# Mutations in a minibinder against 3-oxoacyl-[acyl-carrier protein] reductase

The target is 3-oxoacyl-[acyl-carrier protein] reductase from Micrococcales.

Target sequence: MNDPPRSTVVVSGAGTGIGRAAALRLAASGRHVTLVGRRLGPLQEVAAHDPASFLVVDADVSTPDGARRVAGAVREAGLGCAGVVASAGGNAPAASDDSLEAIRDHWHAGFDLNVMTAVLLVEALRPALEADGGRVVLLSSVAALRGSRTGSYGASKAALHAWMFDLAAQLGRFGGTANVVAPGFVPGTEFWAGVSDEVVQNRIAQTLVGRVGTAEEIGGIIAWLLGPDAGWVTAQIISANGGMVLGR

Starting binder sequence: RISYTAEDVNPDSPEELMNYLSLVKRRRERGEADEGNQEVWREVLGTDSEDAFDRLQDAFDREQ

This is the structural model for those sequences.
């Protein structure tokens, strides 16, 4: 009878990489986390670390139905929403040829993967975020700060920055915050294992710290932004790239 | 202010790399790949092999 209603932090892209690291770090700090991703298996593996700390929702948040499914699951579990970590994103398939149609399709796919996933998730959870003074962390990239050499990725990630300024103003009325974290080179996937050592070393050489970043380092920053000491940090683009991009 | 327009300072995402390599592959198939195209291919893959491209494409597709 005396247990207060619980709030969750919703983490998209939670089955792998930075999202996984953030989810595990938040749970280790005593927070409840809702794990969101398209593939159930990786989410269940994360939840197994501490099943009582997690709610699992397999959903495609690039679609309105997927975002509604997440908000519905949180509500049905009787949970408030203390935060959203929009870490879902992806790499659009290469344009099939040089036609304007193929270029358009590639760019649309990039925006769906990297922009719509964040927008739809946050907006579906907006009432719960406002009620709880909830906080939002959006995952961008150093590519948003200096471009990606080809394709839509950098532009898609950059689109989150302007929206974050508006979101921060909106959530601030309810005591919440919104920030972007823009990581540098954080490898650790099968894809990067197939890329030459020269490419990896060239990226390391661009850092001041002389090494790649880890998903755990980014996850720690995200967890800190959602913690008790970060209530004055809002509307910020926080670069975490080992010095690859210098501050302003 | 440090410039980030040089090739070595632009961090490559999987999407960025596959987009560029796919372009180079199409140009190679048409006999139109220039020296710059082939240099980037070798830099990224460490080899001229199309099998290396296929393996990388497979890894990319599995992450979707």
């Amino acid at each position: 009878m005396n247990d207060p209603p619980r709030s969750t932090v919703v983490v998209s892209g939670a089955g792998t990489g930075i999202g996984r690291a953030a989810a595990l770090r938040l749970a280790a700090s005593g927070r409840h986390v809702t794990l969101v991703g398209r593939r159930l298996g990786p989410l269940q593996e994360v939840a197994a670390h501490d099943p009582a700390s997690f709610l699992v929702v397999d959903a495609d948040v690039s679609t309105p139905d997927g975002a509604r499914r997440v908000a519905g699951a949180v509500r049905e579990a009787g949970l408030g929403c203390a935060g959203v970590v929009a870490s879902a994103g992806g790499n659009a398939p290469a344009a099939s040829d040089d036609s304007l149609e193929a270029i358009r399709d590639h760019w649309h796919a990039g925006f769906d993967l990297n922009v719509m996933t964040a927008v739809l998730l946050v907006e579906a959870l907006r009432p719960a975020l406002e009620a709880d003074g909830g906080r939002v962390v959006l995952l961008s990239s150093v590519a948003a700060l200096r471009g990606s050499r080809t394709g839509s990725y950098g532009a898609s990630k950059a689109a989150l920055h302007a929206w974050m300024f508006d979101l921060a103003a909106q959530l601030g009325r309810f005591g919440g915050t919104a920030n972007v974290v823009a990581p540098g080179f954080v490898p650790g996937t099968e894809f990067w294992a197939g890329v030459s050592d020269e490419v990896v070393q060239n990226r390391i050489a661009q850092t001041l710290v002389g090494r790649v970043g880890t998903a755990e380092e980014i996850g720690g920053i995200i967890a800190w932004l959602l913690g008790p000491d970060a209530g004055w940090v809002t509307a910020q683009i926080i670069s975490a790239n080992g010095g690859m991009v210098l501050g302003r | 202010r440090i410039s980030y327009t040089a090739e070595d300072v632009n961090p490559d995402s999987p999407e960025e790399l596959m987009n560029y390599l796919s372009l180079v592959k199409r140009r190679r198939e048409r006999g139109e790949a220039d020296e710059g195209n082939q240099e980037v291919w070798r830099e990224v893959l460490g080899t001229d092999s199309e099998d290396a491209f296929d393996r990388l494409q497979d890894a990319f597709d599995r992450e979707q």

All structures and binding effects described here are computed, not measured.

1. The predicted effect of p.Pro11Leu with p.Asp12Met on affinity is negligible. Binder Pro11, in helix 1, only grazes target Arg203, and leucine is similarly tentative against target Arg146. In the adjoining loop, Met12 replaces the aspartate's glancing contacts with a backbone hydrogen bond to Arg203. The pose shifts: binder Asp8 gains a salt bridge to target Arg149, while binder Pro14 and Glu15 lose contacts with target Asn91. These gains and losses may cancel. The starting sequence remains the reference, meaning the best design so far.

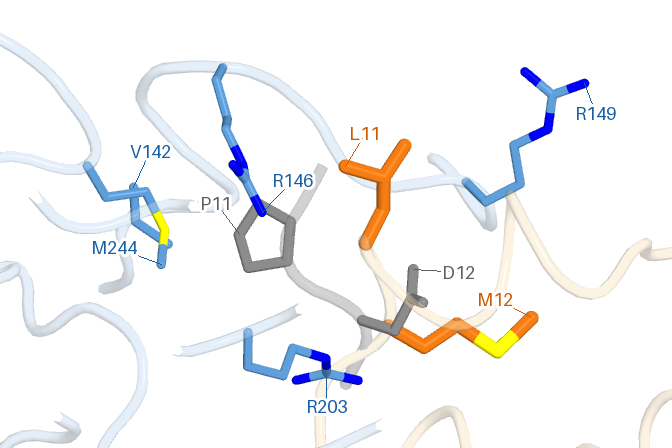
Mutations p.Pro11Leu and p.Asp12Met near target Arg146, Arg149 and Arg203, with old side chains in gray, new ones in orange and target residues in blue. These views use one predicted model apiece and draw its polar contacts as dashes; the text follows the consensus of the predictions, so the two can differ.

2. The p.Glu15Tyr, p.Glu63Val variant looks like a worse binder than the reference in the prediction. Binder Glu15, in helix 2, hydrogen-bonds to target His106 and Ser152 and to the backbone at Ala92, Ser152 and Tyr153. Binder Glu63, in helix 4, bonds to the backbone of target Phe191. Tyrosine probably cannot reproduce the carboxylate's network, and valine has no polar side chain, but the variant cannot be placed reliably on the target, so this is conjecture. Neither mutation is kept.

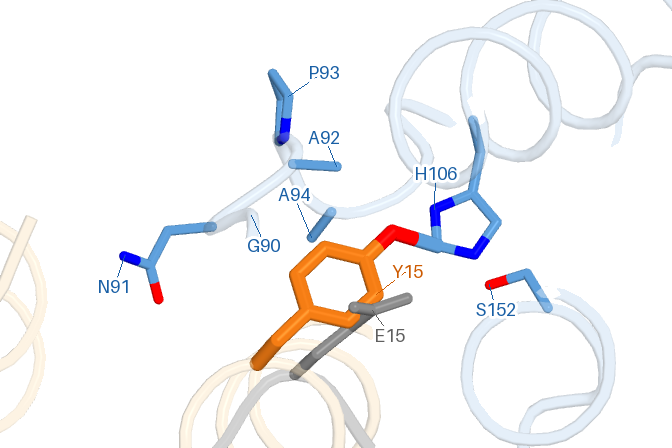
Mutation p.Glu15Tyr near target Asn91, Ala92, His106 and Ser152.

3. For the modelled complex, p.Glu43Tyr with p.Glu63Ser is an affinity-enhancing change. Binder Glu43, in helix 3, hydrogen-bonds to target Asn202 but lies close to the like charge of target Glu198. Tyrosine keeps the backbone bond to target Ser196 and packs against Glu198 and Val199, plausibly exchanging repulsion for useful surface. Ser63 gives up the glutamate's hold on target Phe191 and makes no lasting contact. Position 43 offers the easier explanation, though the two are not tested separately. Both enter the reference.

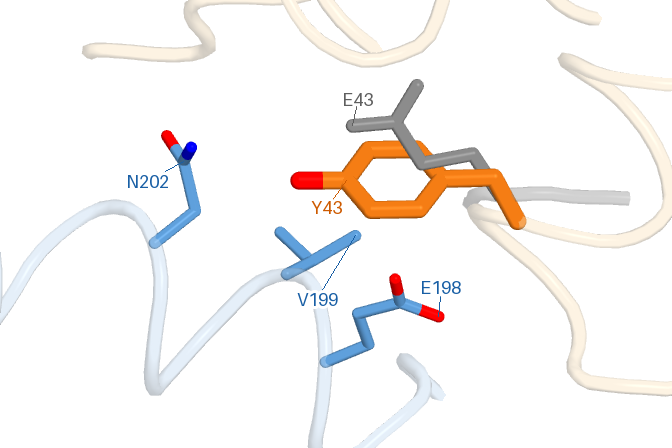
Mutation p.Glu43Tyr beside target Glu198, Val199 and Asn202.

4. Following p.Pro11Leu, p.Asp12Met and p.Asn37Glu, predicted affinity increases greatly over the reference. Binder Pro11 had rested on target Arg203. In a shifted pose, Leu11 lies against target Arg146, Ser148 and Arg149, with a backbone hydrogen bond to Arg146. The aliphatic stems of arginines can make good partners for leucine. Binder Met12 gives up the aspartate's salt bridges to Arg146 and Arg203, but packs against target Thr150 and bonds to Arg203 through its backbone. Binder residue 37, in helix 3, has no stable target contact before or after. Since the same mutations at 11 and 12 were neutral in variant 1, the benefit seems to involve Tyr43, Ser63 or an indirect effect of Glu37. This variant becomes the reference.

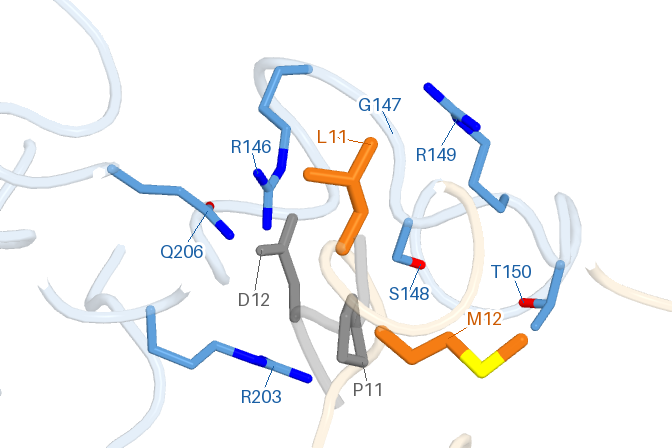
Mutations p.Pro11Leu and p.Asp12Met among target Arg146, Ser148, Arg149, Thr150 and Arg203.

5. The p.Tyr4Lys, p.Met18Ala variant is predicted to be a much worse binder than the reference. Tyr4, in the binder's N-terminal loop, lies against target Thr150, whereas lysine hydrogen-bonds to the backbone of target Arg149. Binder Met18, in helix 2, rests on target Phe191, which alanine is too short to reach. Losing nonpolar contact at both sites probably outweighs the new bond. The reference stands.

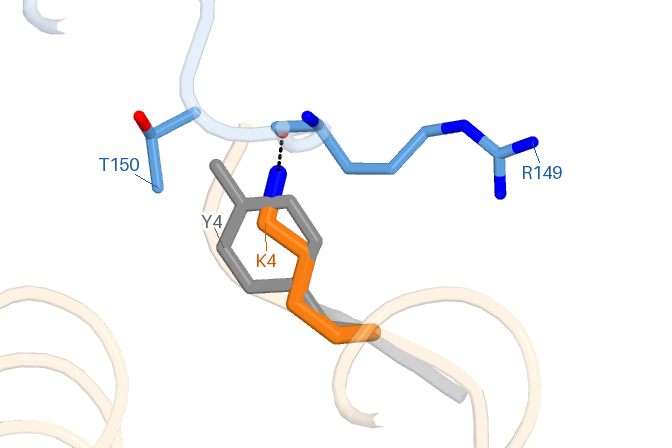
Mutation p.Tyr4Lys next to target Arg149 and Thr150.

6. The binder is changed by p.Glu16Ile, p.Leu17Val and p.Gln64Phe, and severe impairment of binding is predicted. Binder Glu16, in helix 2, hydrogen-bonds to target Ser148 and Thr150 and packs against Asn91, Thr150 and Tyr153. Isoleucine keeps some packing but cannot accept bonds from those hydroxyls, a likely cost. Binder residue 17 is marginal to the interface either way. At the binder's C-terminus, Phe64 retains the backbone bond to target Arg39 and adds contact with Pro187, evidently without compensating. All three are discarded.

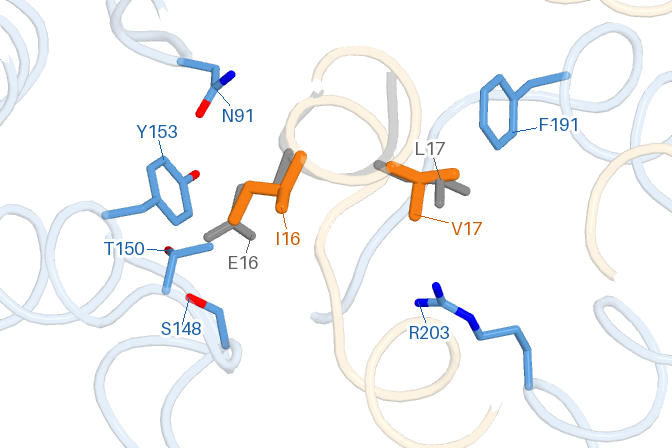
Mutations p.Glu16Ile and p.Leu17Val near target Ser148, Thr150, Tyr153, Phe191 and Arg203.

7. No real effect on affinity is expected from p.Glu7Asp with p.Met18Ile. Either acid at binder position 7, in helix 1, merely brushes target Arg149. Binder Ile18 covers target Phe191 as methionine does. Set beside the alanine of variant 5, this suggests that the site needs hydrophobic reach more than methionine itself. The reference is unchanged.

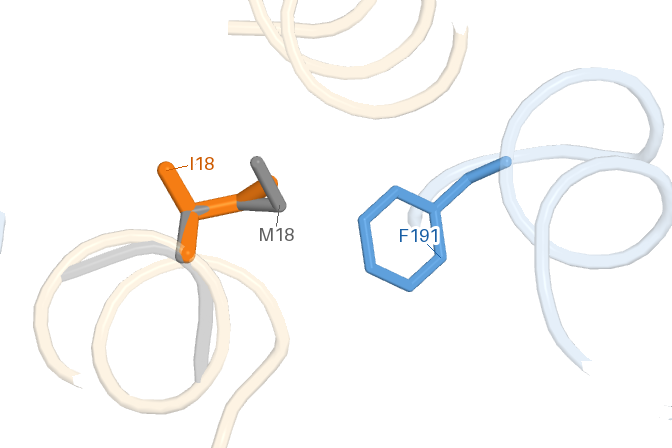
Mutation p.Met18Ile beside target Phe191.

8. With p.Tyr4Asp, p.Glu7Ile and p.Asn19Gln, the design looks weaker than the reference in its computed binding. Binder Asp4 loses the tyrosine's contact with target Thr150, and residue 7 stays peripheral. Binder Asn19, in helix 2, hydrogen-bonds to target Asn91 and the backbone of Asn91 and Ala92, and leans on Pro93. Glutamine keeps only the bond to the Asn91 backbone, so its extra methylene may put the amide out of register with this loop. Either loss could contribute, and the variant is dropped.

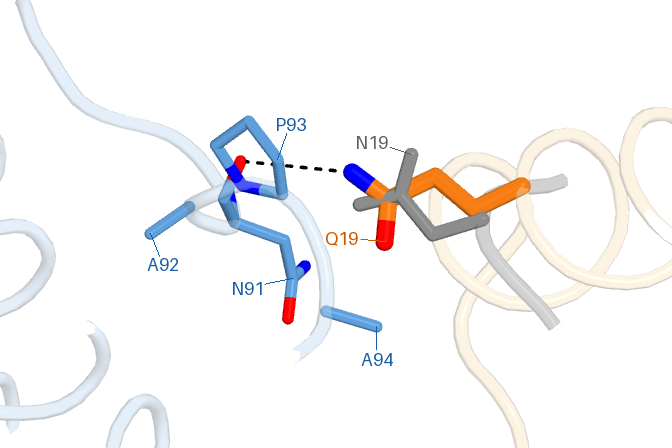
Mutation p.Asn19Gln along target Asn91, Ala92, Pro93 and Ala94.

9. The pair p.Asn10Gln and p.Gln64Glu is a strongly affinity-reducing change in the model. Binder Gln10, in helix 1, reproduces the asparagine's packing against target Asn202 and its backbone bonds to Arg203 and Gln206. Binder Glu64 moves its backbone bond from target Arg39 to Thr16. Elsewhere, binder Leu11 loses its packing on target Arg146, and binder Ser13 and Pro14 leave target Phe185. That loosening may matter, but the contacts at the mutated sites do not explain so large a drop. The reference stays.

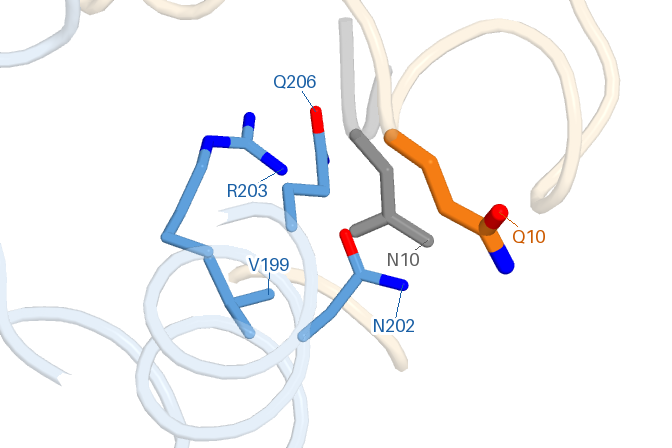
Mutation p.Asn10Gln near target Asn202, Arg203 and Gln206.

10. After p.Arg1Lys, p.Asn10Asp and p.Glu16Pro, computed affinity decreases relative to the reference. Binder Lys1 loses the arginine's backbone bond to target Asp98. Binder Asp10 gains a hydrogen bond to target Asn202 but loses the backbone bond to Arg203. Binder Pro16 retains only the packing against target Tyr153. Like isoleucine, proline cannot serve the hydroxyls of target Ser148 and Thr150, which may account for part of the decline. None is carried forward.

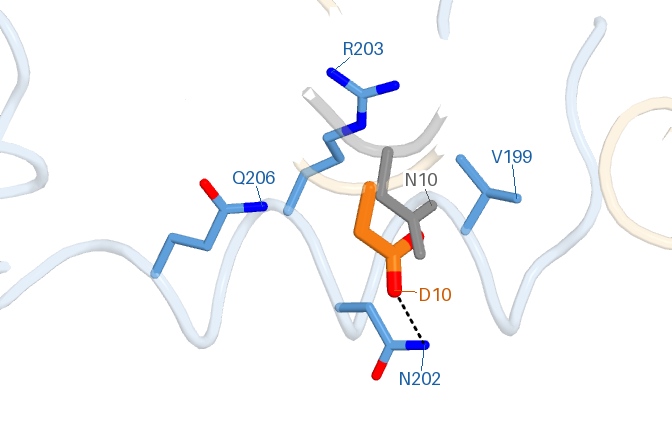
Mutation p.Asn10Asp near target Asn202, Arg203 and Gln206.

11. The variant carrying p.Glu7Lys, p.Leu11Met and p.Met12Leu is modelled as a poorer binder than the reference. Binder residue 7 still only skims target Arg149. Binder Met11 touches target Arg146 and Arg149 but loses Ser148 and the backbone bond to Arg146. Binder Leu12 keeps its backbone bond to target Arg203 but no longer reaches Thr150. Side-chain shape therefore seems to count here, beyond hydrophobicity, although the charge reversal at 7 could also contribute. The reference is retained.

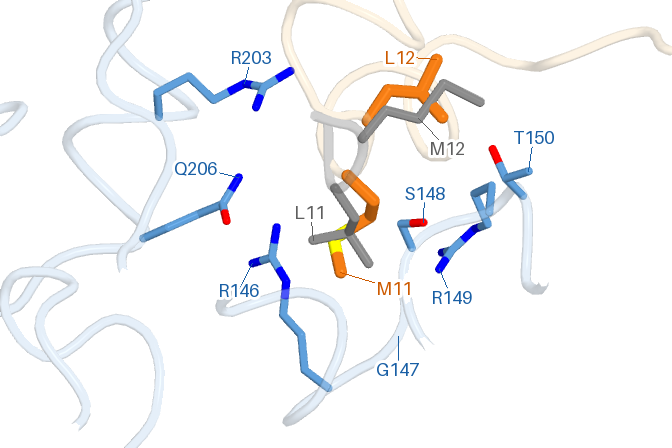
Mutations p.Leu11Met and p.Met12Leu among target Arg146, Ser148, Arg149, Thr150 and Arg203.

12. The binder receives p.Arg1Asn and p.Ile2Val, with no net effect on predicted binding. Binder Asn1 loses the backbone bond to target Asp98, and binder Val2 loses the isoleucine's faint contact with target Ala95. These terminal contacts appear dispensable, which also makes the lost Asp98 bond an unlikely explanation for variant 10. The reference remains as it is.

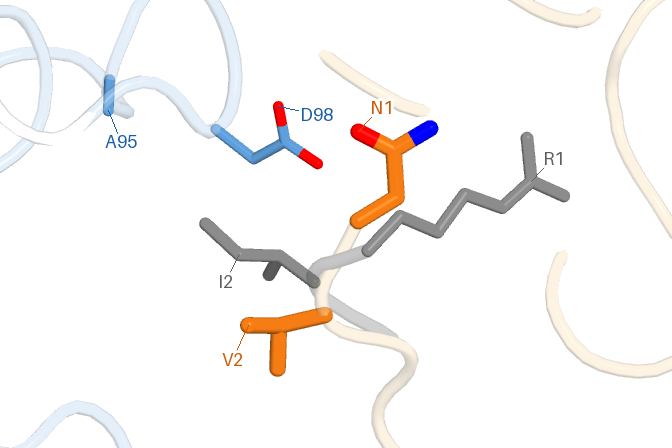
Mutations p.Arg1Asn and p.Ile2Val near target Ala95 and Asp98.

13. The expected effect of p.Asn10Phe, p.Glu16Ile and p.Gln64Arg on affinity is highly detrimental. No trustworthy pose emerges, so only the old contacts can guide us. Binder Asn10 sits against the target helix bearing Asn202, Arg203 and Gln206, where a phenyl ring may be too bulky. Binder Ile16 again removes the carboxylate that bonds to target Ser148 and Thr150, and Arg64 alters the terminus beside target Arg39. Their shares cannot be separated, and all are set aside.

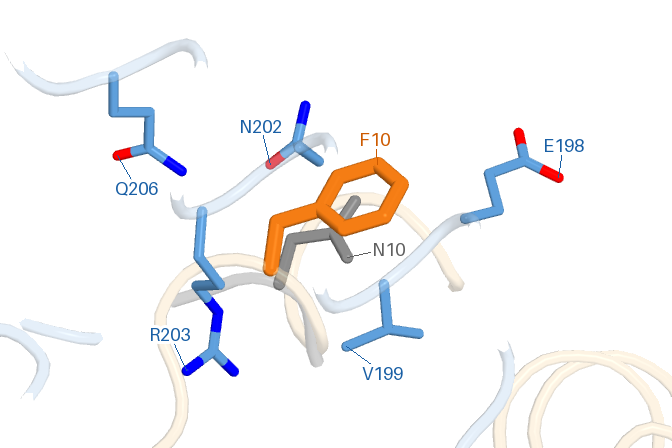
Mutation p.Asn10Phe near target Val199, Asn202, Arg203 and Gln206.

14. The p.Leu11Pro, p.Tyr43Glu, p.Ser63Glu variant looks, by computation, like a far worse binder than the reference. It restores three starting residues and yields no dependable pose. Presumably binder Pro11 forfeits the leucine's fit against target Arg146 to Arg149, and Glu43 brings an acid back toward target Glu198. Binder Ser63 only brushes target Thr16, Gly17 and Pro187, where glutamate may not fit. Met12 and Glu37 are thus apparently insufficient on their own. The reference holds.

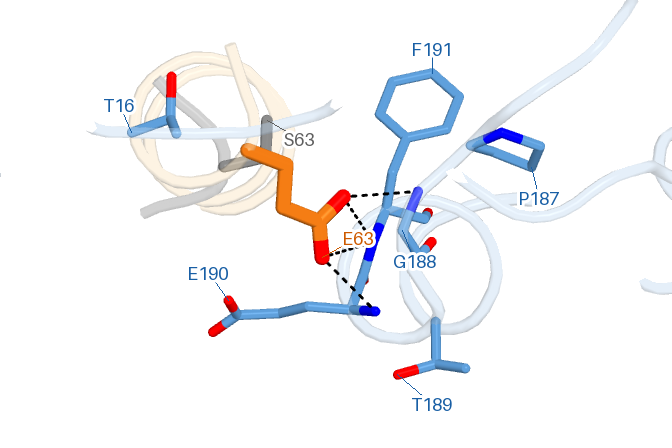
Mutation p.Ser63Glu near target Thr16, Pro187, Glu190 and Phe191.

15. In the modelled complex, p.Glu15Arg with p.Glu16Ile is a sharply affinity-reducing change. Binder Arg15 still lies against target Gly90 and Asn91 but loses the glutamate's hydrogen bond to the Asn91 backbone. Binder Ile16 again lacks the bonds to target Ser148 and Thr150, and binder Leu11 lets go of target Arg146. Every variant containing Ile16 has fared much worse, which implicates it without isolating it. Neither mutation is adopted.

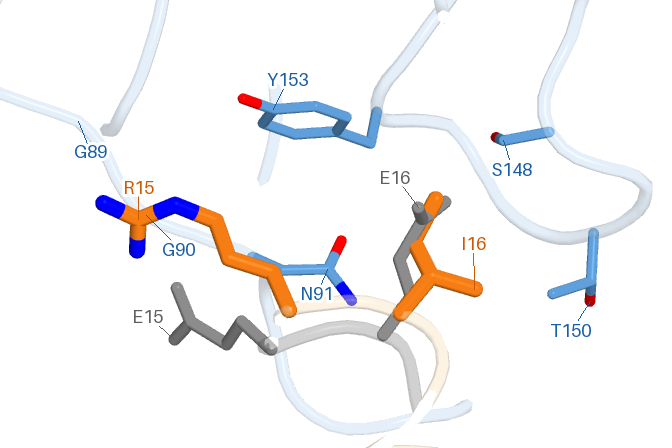
Mutations p.Glu15Arg and p.Glu16Ile near target Gly90, Asn91, Ser148, Thr150 and Tyr153.

16. With p.Ser13Met, p.Trp41Phe and p.Ser49Asp, predicted affinity falls below that of the reference. Ser13, in the loop before binder helix 2, touches target Phe185, and methionine extends further to Val142, Ala143, Tyr153 and Gly184. However, binder Pro14 loses Phe185, and binder Glu15 loses its bond to the target Asn91 backbone while gaining one to Tyr153. The larger side chain may displace its neighbours. Binder positions 41 and 49 make no persistent target contact before or after, though they could affect the fold. The variant is not kept.

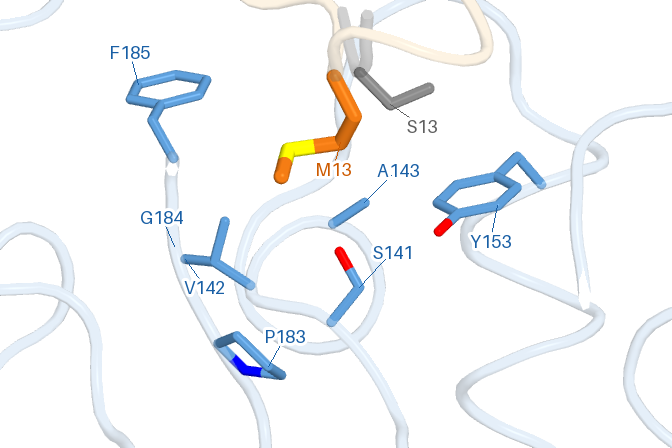
Mutation p.Ser13Met among target Val142, Ala143, Tyr153, Gly184 and Phe185.

The best design overall is variant 4, carrying p.Pro11Leu, p.Asp12Met, p.Asn37Glu, p.Glu43Tyr and p.Glu63Ser. It is predicted to bind far better than the starting design, and its interface is modelled with confidence.

Final binder sequence: RISYTAEDVNLMSPEELMNYLSLVKRRRERGEADEGEQEVWRYVLGTDSEDAFDRLQDAFDRSQ

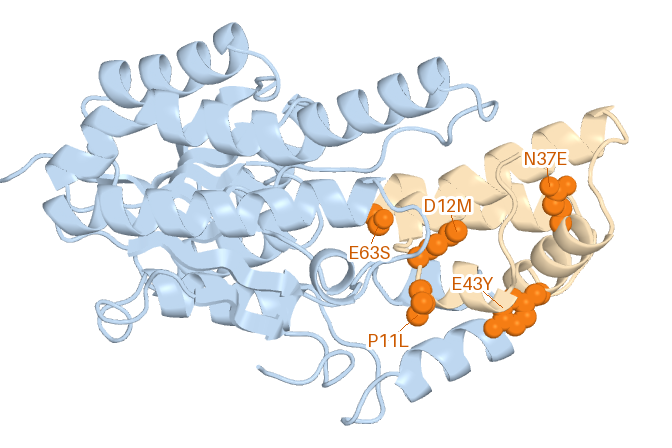
The whole final complex, with the target in pale blue, the binder in pale orange and side chains that differ from the start as orange spheres.

The predictions favor a binder that holds this target mainly through residues 10 to 19, with support from helices 3 and 4. Since mutations always came in groups, each individual preference is an inference. Along the target stretch from Arg146 to Thr150, they favor leucine at binder position 11, methionine at 12 and tyrosine at 4. The polar sites suit an acid at binder 16 for target Ser148 and Thr150, glutamate at 15 and asparagine at 19 for the target's Asn91 loop, and asparagine at 10 beside target Asn202.

Target Phe191 calls for hydrophobic cover, supplied by binder Pro14, Leu56, Phe60 and methionine or isoleucine at 18. Binder 43 is best served by an uncharged aromatic against target Glu198 and Val199, in combination with a small serine at 63. Binder Gln64 is worth keeping, since every variant replacing it fared much worse, while positions 1, 2 and 7 tolerate modest changes.

The predictions argue against an acid facing target Glu198, nonpolar residues at binder 16, alanine at 18, and added bulk at 10, 13 or 19, even where it brings more contact.